Side-chain replacements in a nanobody designed against an actinomycete 2'-5' RNA ligase

Target, a 2'-5' RNA ligase from Actinomycetes (possibly a single domain of it): MTMTRTRERGELEGQVMLLLWENEGTLSARELQALFSEPVPAYTTLMTALTRLEKKGRVVRSGPSPRKLRFAATRSDDQHAGDSMRTALDKAGDRQAALLSFAGNLSSDDVALLRKAFGEESAPSHP

Starting binder, a 113-residue nanobody: DVQLQASGGGSVQAGGSLRLSCVASQNISNINVLGWYRQVPGSQRERVALILRRLTEYAGSVEGRFTISRDNAKNSIYLQMNNLKPEDSAVYYCRAVDDDDYWGQGTQVTVSS

Modelled complex:
């Protein structure tokens, strides 16, 4: 049984999202291509994936001209908030006390969100 | 267009060191992705080391032995190669990527036992 193109394309979109989340700022398609491990997707295949992700609202494109397109994940504000929380935790003199205080003040809605969508904890250990 | 010229290759005994240099024809301070790749005849070109802005990545086979760096004042990219092994023998190519993809001409590294 040979592998289908549909499975390959869905896997590629996931890899693109991981690269965009791991690398802050905007990236060109060429920069994204260079960041892939083997096998490296063809440029046109990568552009198709980016276009599909943009249509799904997962990616935004920008740039000064049609030849200099750059791409970013649409949730950079959420990532920035998460980094700020981790920084605050890293500055705490007693990390355990800070975590317990934070957890004790969460609403039930926030707890549900942490289980489901908020996959990134502020740094789990301090220095 | 950015032109890259690689140099610094040569022959060295196993355990030795070499430093590769790659000089760009234009200012590279705005180039986000810089890299070194290598190729052995009959094989595909493989990524050895990469800079994205301030982050670096290395192939597992060279991690801890090789260091990629940039010097924006000299428009140069470097690869410091320590504790060289015969399997490191290859033609090494520098690469610069922004909206376009630029490659150097390559420099031969030969590591003898």
């Amino acid at each position: 049984m040979t592998m289908t193109r549909t499975r390959e394309r869905g896997e590629l979109e996931g890899q693109v999202m991981l690269l965009l989340w791991e690398n802050e700022g905007t990236l060109s398609a060429r920069e994204l291509q260079a960041l892939f491990s083997e096998p490296v997707p063809a440029y046109t295949t990568l552009m198709t994936a980016l276009t599909r992700l943009e249509k799904k609202g997962r990616v935004v494109r920008s740039g000064p001209s049609p030849r200099k397109l750059r791409f970013a994940a649409t949730r950079s504000d959420d990532q920035h908030a998460g980094d700020s929380m981790r920084t605050a935790l890293d500055k705490a003199g007693d990390r355990q006390a800070a975590l317990l205080s934070f957890a004790g003040n969460l609403s039930s809605d926030d707890v549900a969100l942490l289980r489901k969508a908020f996959g990134e904890e502020s740094a789990p250990s301090h220095p | 267009d950015v032109q890259l010229q690689a140099s610094g290759g040569g022959s060295v005994q196993a355990g030795g060191s070499l430093r590769l240099s790659c000089v760009a024809s234009q200012n590279i301070s705005n180039i986000n992705v810089l890299g070194w790749y290598r190729q052995v005849p009959g094989s595909q070109r493989e990524r050895v080391a990469l800079i994205l802005r301030r982050l670096t990545e290395y192939a597992g086979s060279v991690e801890g032995r090789f260091t990629i760096s940039r010097d924006n004042a000299k428009n140069s990219i470097y690869l410091q190669m320590n504790n060289l092994k015969p399997e490191d023998s290859a033609v090494y190519y520098c690469r610069a990527v922004d909206d376009d993809d630029y490659w150097g001409q390559g420099t031969q590294v030969t590591v003898s036992s």

The site comprised a helical stretch of the target carrying R30, E31, A34 and L35, the loop from N23 to S28, and nearby K68 (in a loop) and R70 (in a strand). The binder's CDR1 lay against target E31, its CDR2 reached the loop and L35, and its CDR3 spanned the helix, S28, K68 and R70. Binder framework residue R47 hydrogen-bonded to the target backbone from A34 to F36. Numbering is sequential along each chain and follows no antibody scheme.

All structures and binding effects here are computed and would need confirming by experiment. Each mutant was made from the incumbent, the best design up to that point, and compared with it. Every replacement was in the binder.

With R95P, the complex was predicted to form far less readily. In CDR3, R95 had rested against target A34, whereas the mutant could not be placed on the target with confidence. Proline removes the long side chain and restricts the backbone, so it may have disturbed the base of the loop. The starting design remained the incumbent.

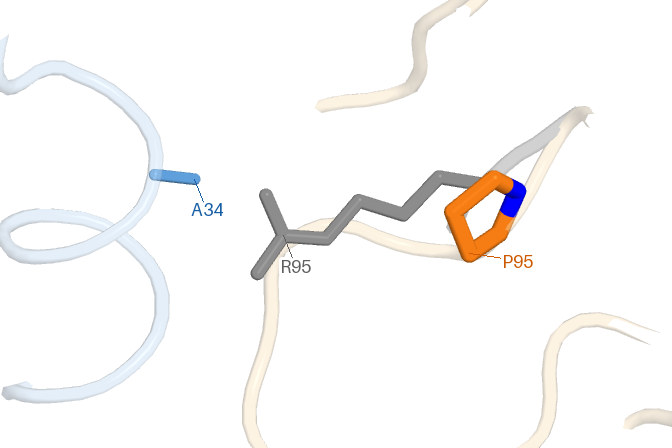
R95P beside target A34, with the mutant laid onto the incumbent's pose, the old side chain in gray, the new one in orange and the target in blue. In every panel, a dashed line is a polar contact in that particular model; some don't hold up in repeat predictions, and the text doesn't count them.

D98H was a predicted regression from the incumbent and was dropped. This CDR3 position had hydrogen-bonded to target S28 through its own backbone, and with histidine no reliable binding arrangement emerged. Histidine can offer the same backbone groups, so that contact alone did not explain the result.

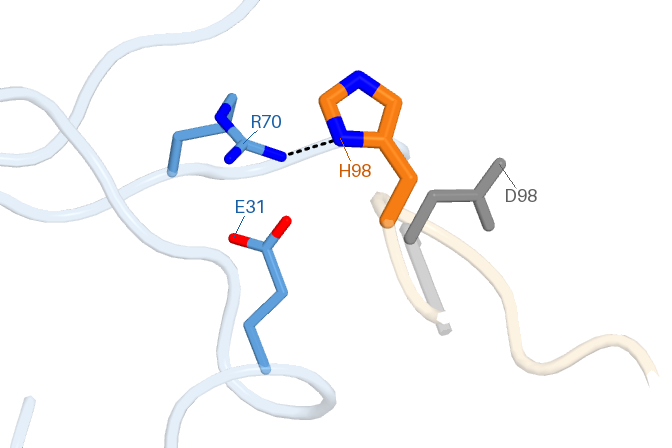
D98H with target E31 and R70.

With V33R, R53Y, R95L and D100W in place, the binder was expected to bind far worse, and the set was discarded. Binder V33 had leaned on target E31 and R95 on A34, while D100 had only grazed R30. Binder R53 had hydrogen-bonded to the backbone of target E24 and T26, close to the like charge of R70. The mutant's placement was uncertain, and the loss could not be assigned to any one replacement.

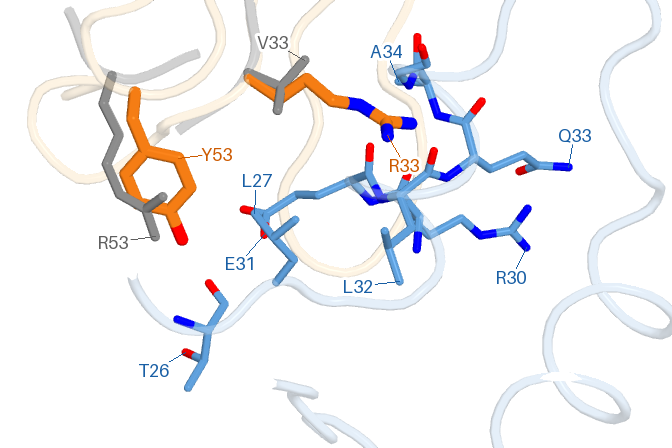
R53Y and V33R laid onto the incumbent's pose, near target T26, L27 and R30 through L35.

V33I, L52N, R95K and D99R together gave what the model suggested was a worse binder, again without a dependable pose, and none was kept. Besides altering positions 33 and 95, the set put a polar amide where binder L52 had touched target N23 and L35. It also reversed the charge of binder D99, which had lain against target K68 and formed a salt bridge with R70. Repulsion there was a reasonable suspect, though it was not isolated.

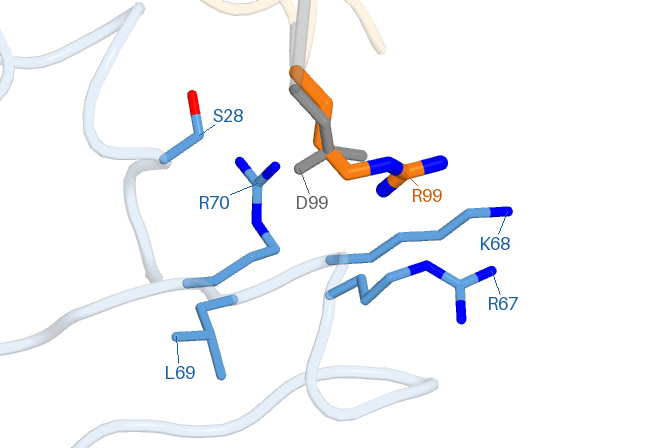
D99R with target S28 and R67 through R70.

When the binder underwent L55R, the complex was predicted to form more readily. Leucine at this CDR2 position had scarcely reached target N23, while arginine made a hydrogen bond to it. The longer side chain, with donors at its tip, apparently suited this polar edge of the site. The mutant became the incumbent.

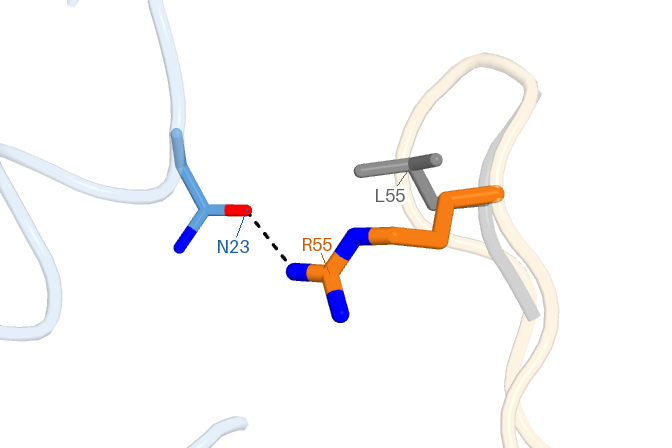
L55R with target N23.

N32D, R53Y, R55W and V97A in combination were a large predicted regression and were rejected. Binder N32 had hydrogen-bonded to target E31, so aspartate would have put one acid beside another. The set also replaced the arginines that bonded to the target's N23 to T26 segment and shortened V97, which had sat against target R30 and E31. With no trustworthy model of the complex, these possible costs could not be separated.

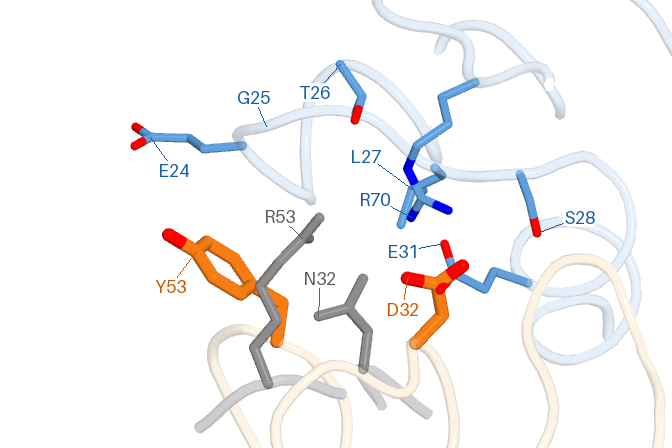
R53Y and N32D laid onto the incumbent's pose, near target E24 through S28, E31 and R70.

With V33N in place, binding was predicted to be far worse, so valine stayed. This CDR1 residue had been in contact with target E31, and the asparagine mutant found no convincing position on the target. A polar amide may have been hard to accommodate here, or may have altered the binder's own loop.

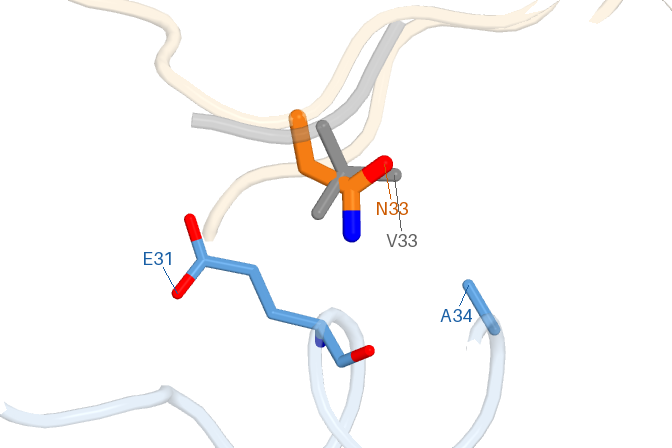
V33N with target E31 and A34.

R95L on its own probably made a far worse binder, by the computed comparison, and was set aside. Leucine might seem a natural neighbor for target A34, yet like proline it left the complex without a well-defined pose. The contact with alanine did not account for this. Arginine's length or charge may have supported the binder's own structure.

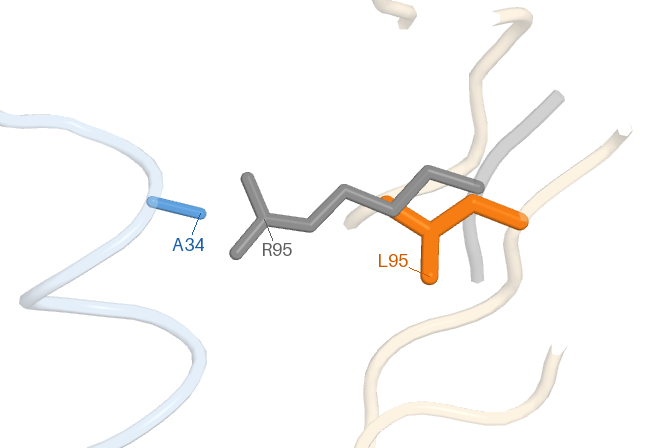
R95L with target A34.

With L52Y, the complex was predicted to form about as readily as before. Tyrosine kept leucine's contacts with target N23 and L35 and also reached L27. There was evidently room for a ring at this CDR2 position, but the added contact brought no clear gain, and the incumbent kept its leucine.

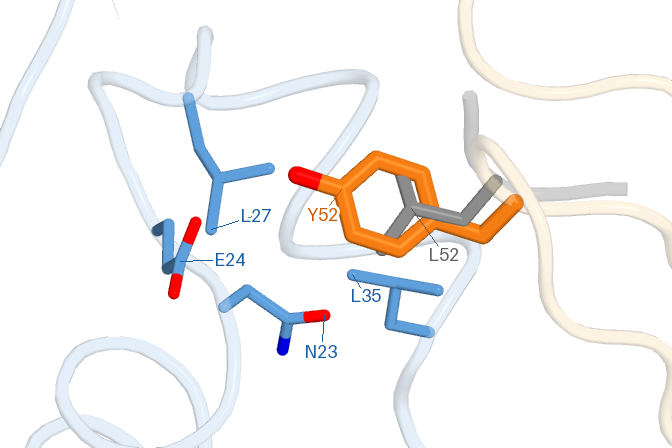
L52Y with target N23, E24, L27 and L35.

D99K was a large predicted regression and went no further. Aspartate's salt bridge to target R70 and its contact with K68 were lost, and lysine merely brushed target R30 and R67. A positive charge was presumably repelled by this basic patch, which was consistent with the earlier mutant containing D99R.

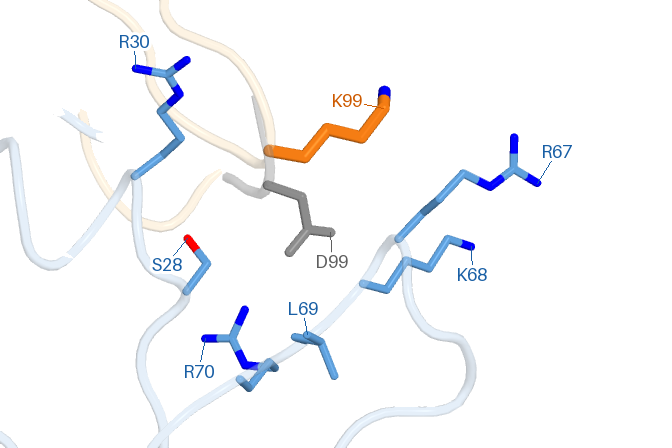
D99K with target S28, R30 and R67 through R70.

With D99Y in place, the binder was expected to bind better, and it became the incumbent. Tyrosine also gave up the salt bridge, but it lay across target S28, K68, L69 and R70. A neutral ring can rest on the aliphatic stems of lysine and arginine without repelling their tips, and this broader contact appeared to be worth more than the charge pair.

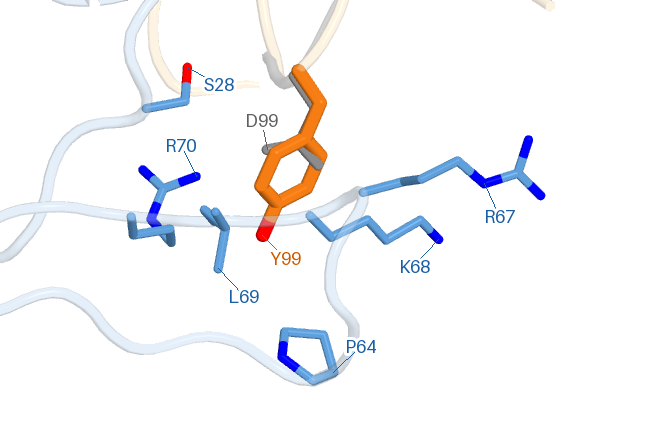
D99Y with target S28, P64 and R67 through R70.

L50F, L52F, R53Y and D101E together gave what was probably a better binder in the model, and all were carried into a new incumbent. In CDR2, L50 had hardly met target A34 and L35, whereas F50 settled against both. F52 kept the contacts with target N23 and L35 and added L27 and E31. Y53 gave up arginine's bonds to the target backbone, but lay against L27 and E31, hydrogen-bonded to E31 and R70, and removed a like charge from beside R70. In CDR3, D101 had only skimmed target R30, while the longer E101 formed a salt bridge with it.

Elsewhere, binder N32 lost its hydrogen bond to target E31. The rings seemed to cover the nonpolar surface around target L27, A34 and L35 more fully, but no single replacement could take the credit. R53Y had also appeared in two rejected sets, a reminder that a group's outcome says little about each member.

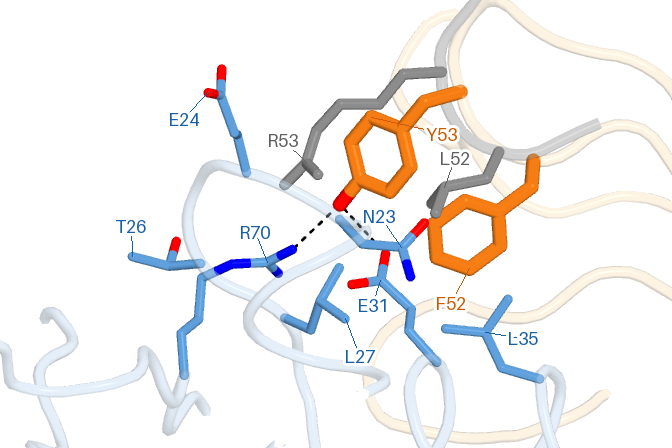
R53Y and L52F with target N23, E24, T26, L27, E31, L35 and R70.

When the binder underwent Y99T, the complex was predicted to form less readily, so tyrosine was retained. In this incumbent, Y99 touched target S28, K68 and R70 and hydrogen-bonded to R70. Threonine kept S28 and K68 but lost R70, and binder F50 came away from target A34. Neutrality alone was apparently not enough, and reaching R70 seemed to matter.

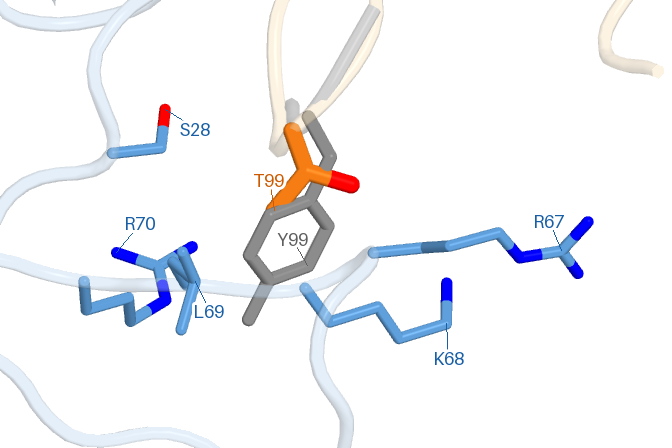
Y99T with target S28 and R67 through R70.

V33T, R95A, D98S and D100Q together were a large predicted regression and were not adopted. Threonine at 33 only grazed target E31 and A34, where valine had rested on E31. Alanine at 95 lost what had by then become a marginal contact with A34. S98 preserved the backbone hydrogen bond to target S28, and Q100, like aspartate, scarcely met R30. The unchanged binder E101 lost its salt bridge to R30, hinting at a shift in CDR3. The outcome agreed with the earlier sensitivity of positions 33 and 95 without singling out either.

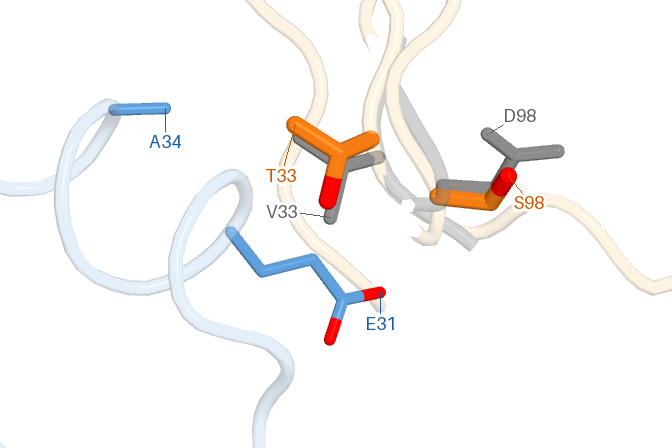
D98S and V33T with target E31 and A34.

With F50D, F52Y, Y53F and Y99M in place, predicted binding was far worse, and the incumbent stood. The mutant could not be positioned reliably. Aspartate put a charge where F50 had covered target A34 and L35, and tyrosine added a hydroxyl to the ring beside L27 and L35. The other replacements removed the hydroxyls with which Y53 could bond to target E31 and R70, and Y99 to R70. Any of these might have contributed, although tyrosine at 52 had been tolerated in an earlier background.

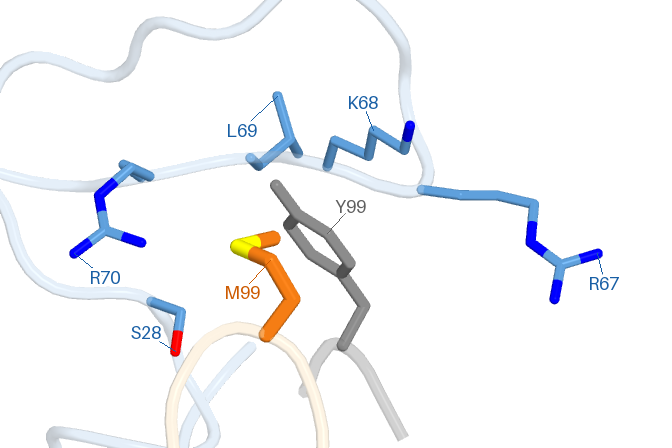
Y99M with target S28 and R67 through R70.

V33A was probably a neutral change by the computed comparison, and the incumbent kept valine. Alanine made no persistent contact with the target, giving up valine's contact with E31, and binder F50 lost touch with target L35. Those contacts therefore seemed dispensable in this background. The earlier result with asparagine may have reflected its polarity or shape more than the absence of valine.

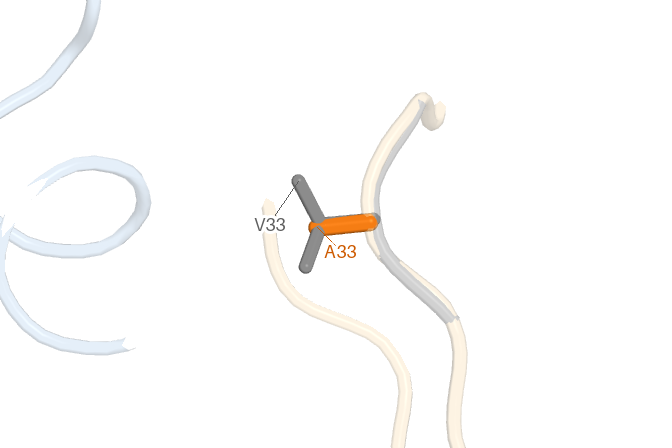
V33A with the old binder laid onto the new pose, and no target residue close enough to be drawn.

The best design overall carried L50F, L52F, R53Y, L55R, D99Y and D101E. It was predicted to bind far better than the starting design, although confidence in its modelled interface was only moderate.

Final binder: DVQLQASGGGSVQAGGSLRLSCVASQNISNINVLGWYRQVPGSQRERVAFIFYRRTEYAGSVEGRFTISRDNAKNSIYLQMNNLKPEDSAVYYCRAVDYDEYWGQGTQVTVSS

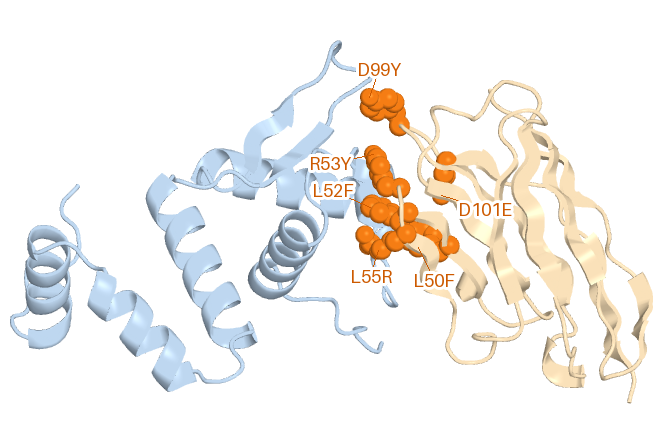
The whole final complex, with the target in pale blue, the binder in pale orange and the side chains that differ from the start as orange spheres.

For this target, the predictions favored an aromatic binder face with polar contacts at its edges. The clearest single gains came from tyrosine at binder position 99, against target S28, K68 and R70, and from arginine at 55, as a long hydrogen-bond donor to target N23. Supported only as a group were phenylalanines at 50 and 52 over target L27, A34 and L35, tyrosine at 53 bonding to E31 and R70, and glutamate at 101 pairing with R30. The rest of the interface came from binder V33 on target E31, V97 on R30 and E31, the backbone of D98 on S28, and R47 on the backbone of A34, although V97 was never varied alone and R47 never at all.

The predictions also favored keeping arginine at binder position 95, despite its modest contact, and a small nonpolar side chain at 33. They argued against a positive charge or a short threonine at 99, proline or leucine at 95, asparagine at 33 and histidine at 98.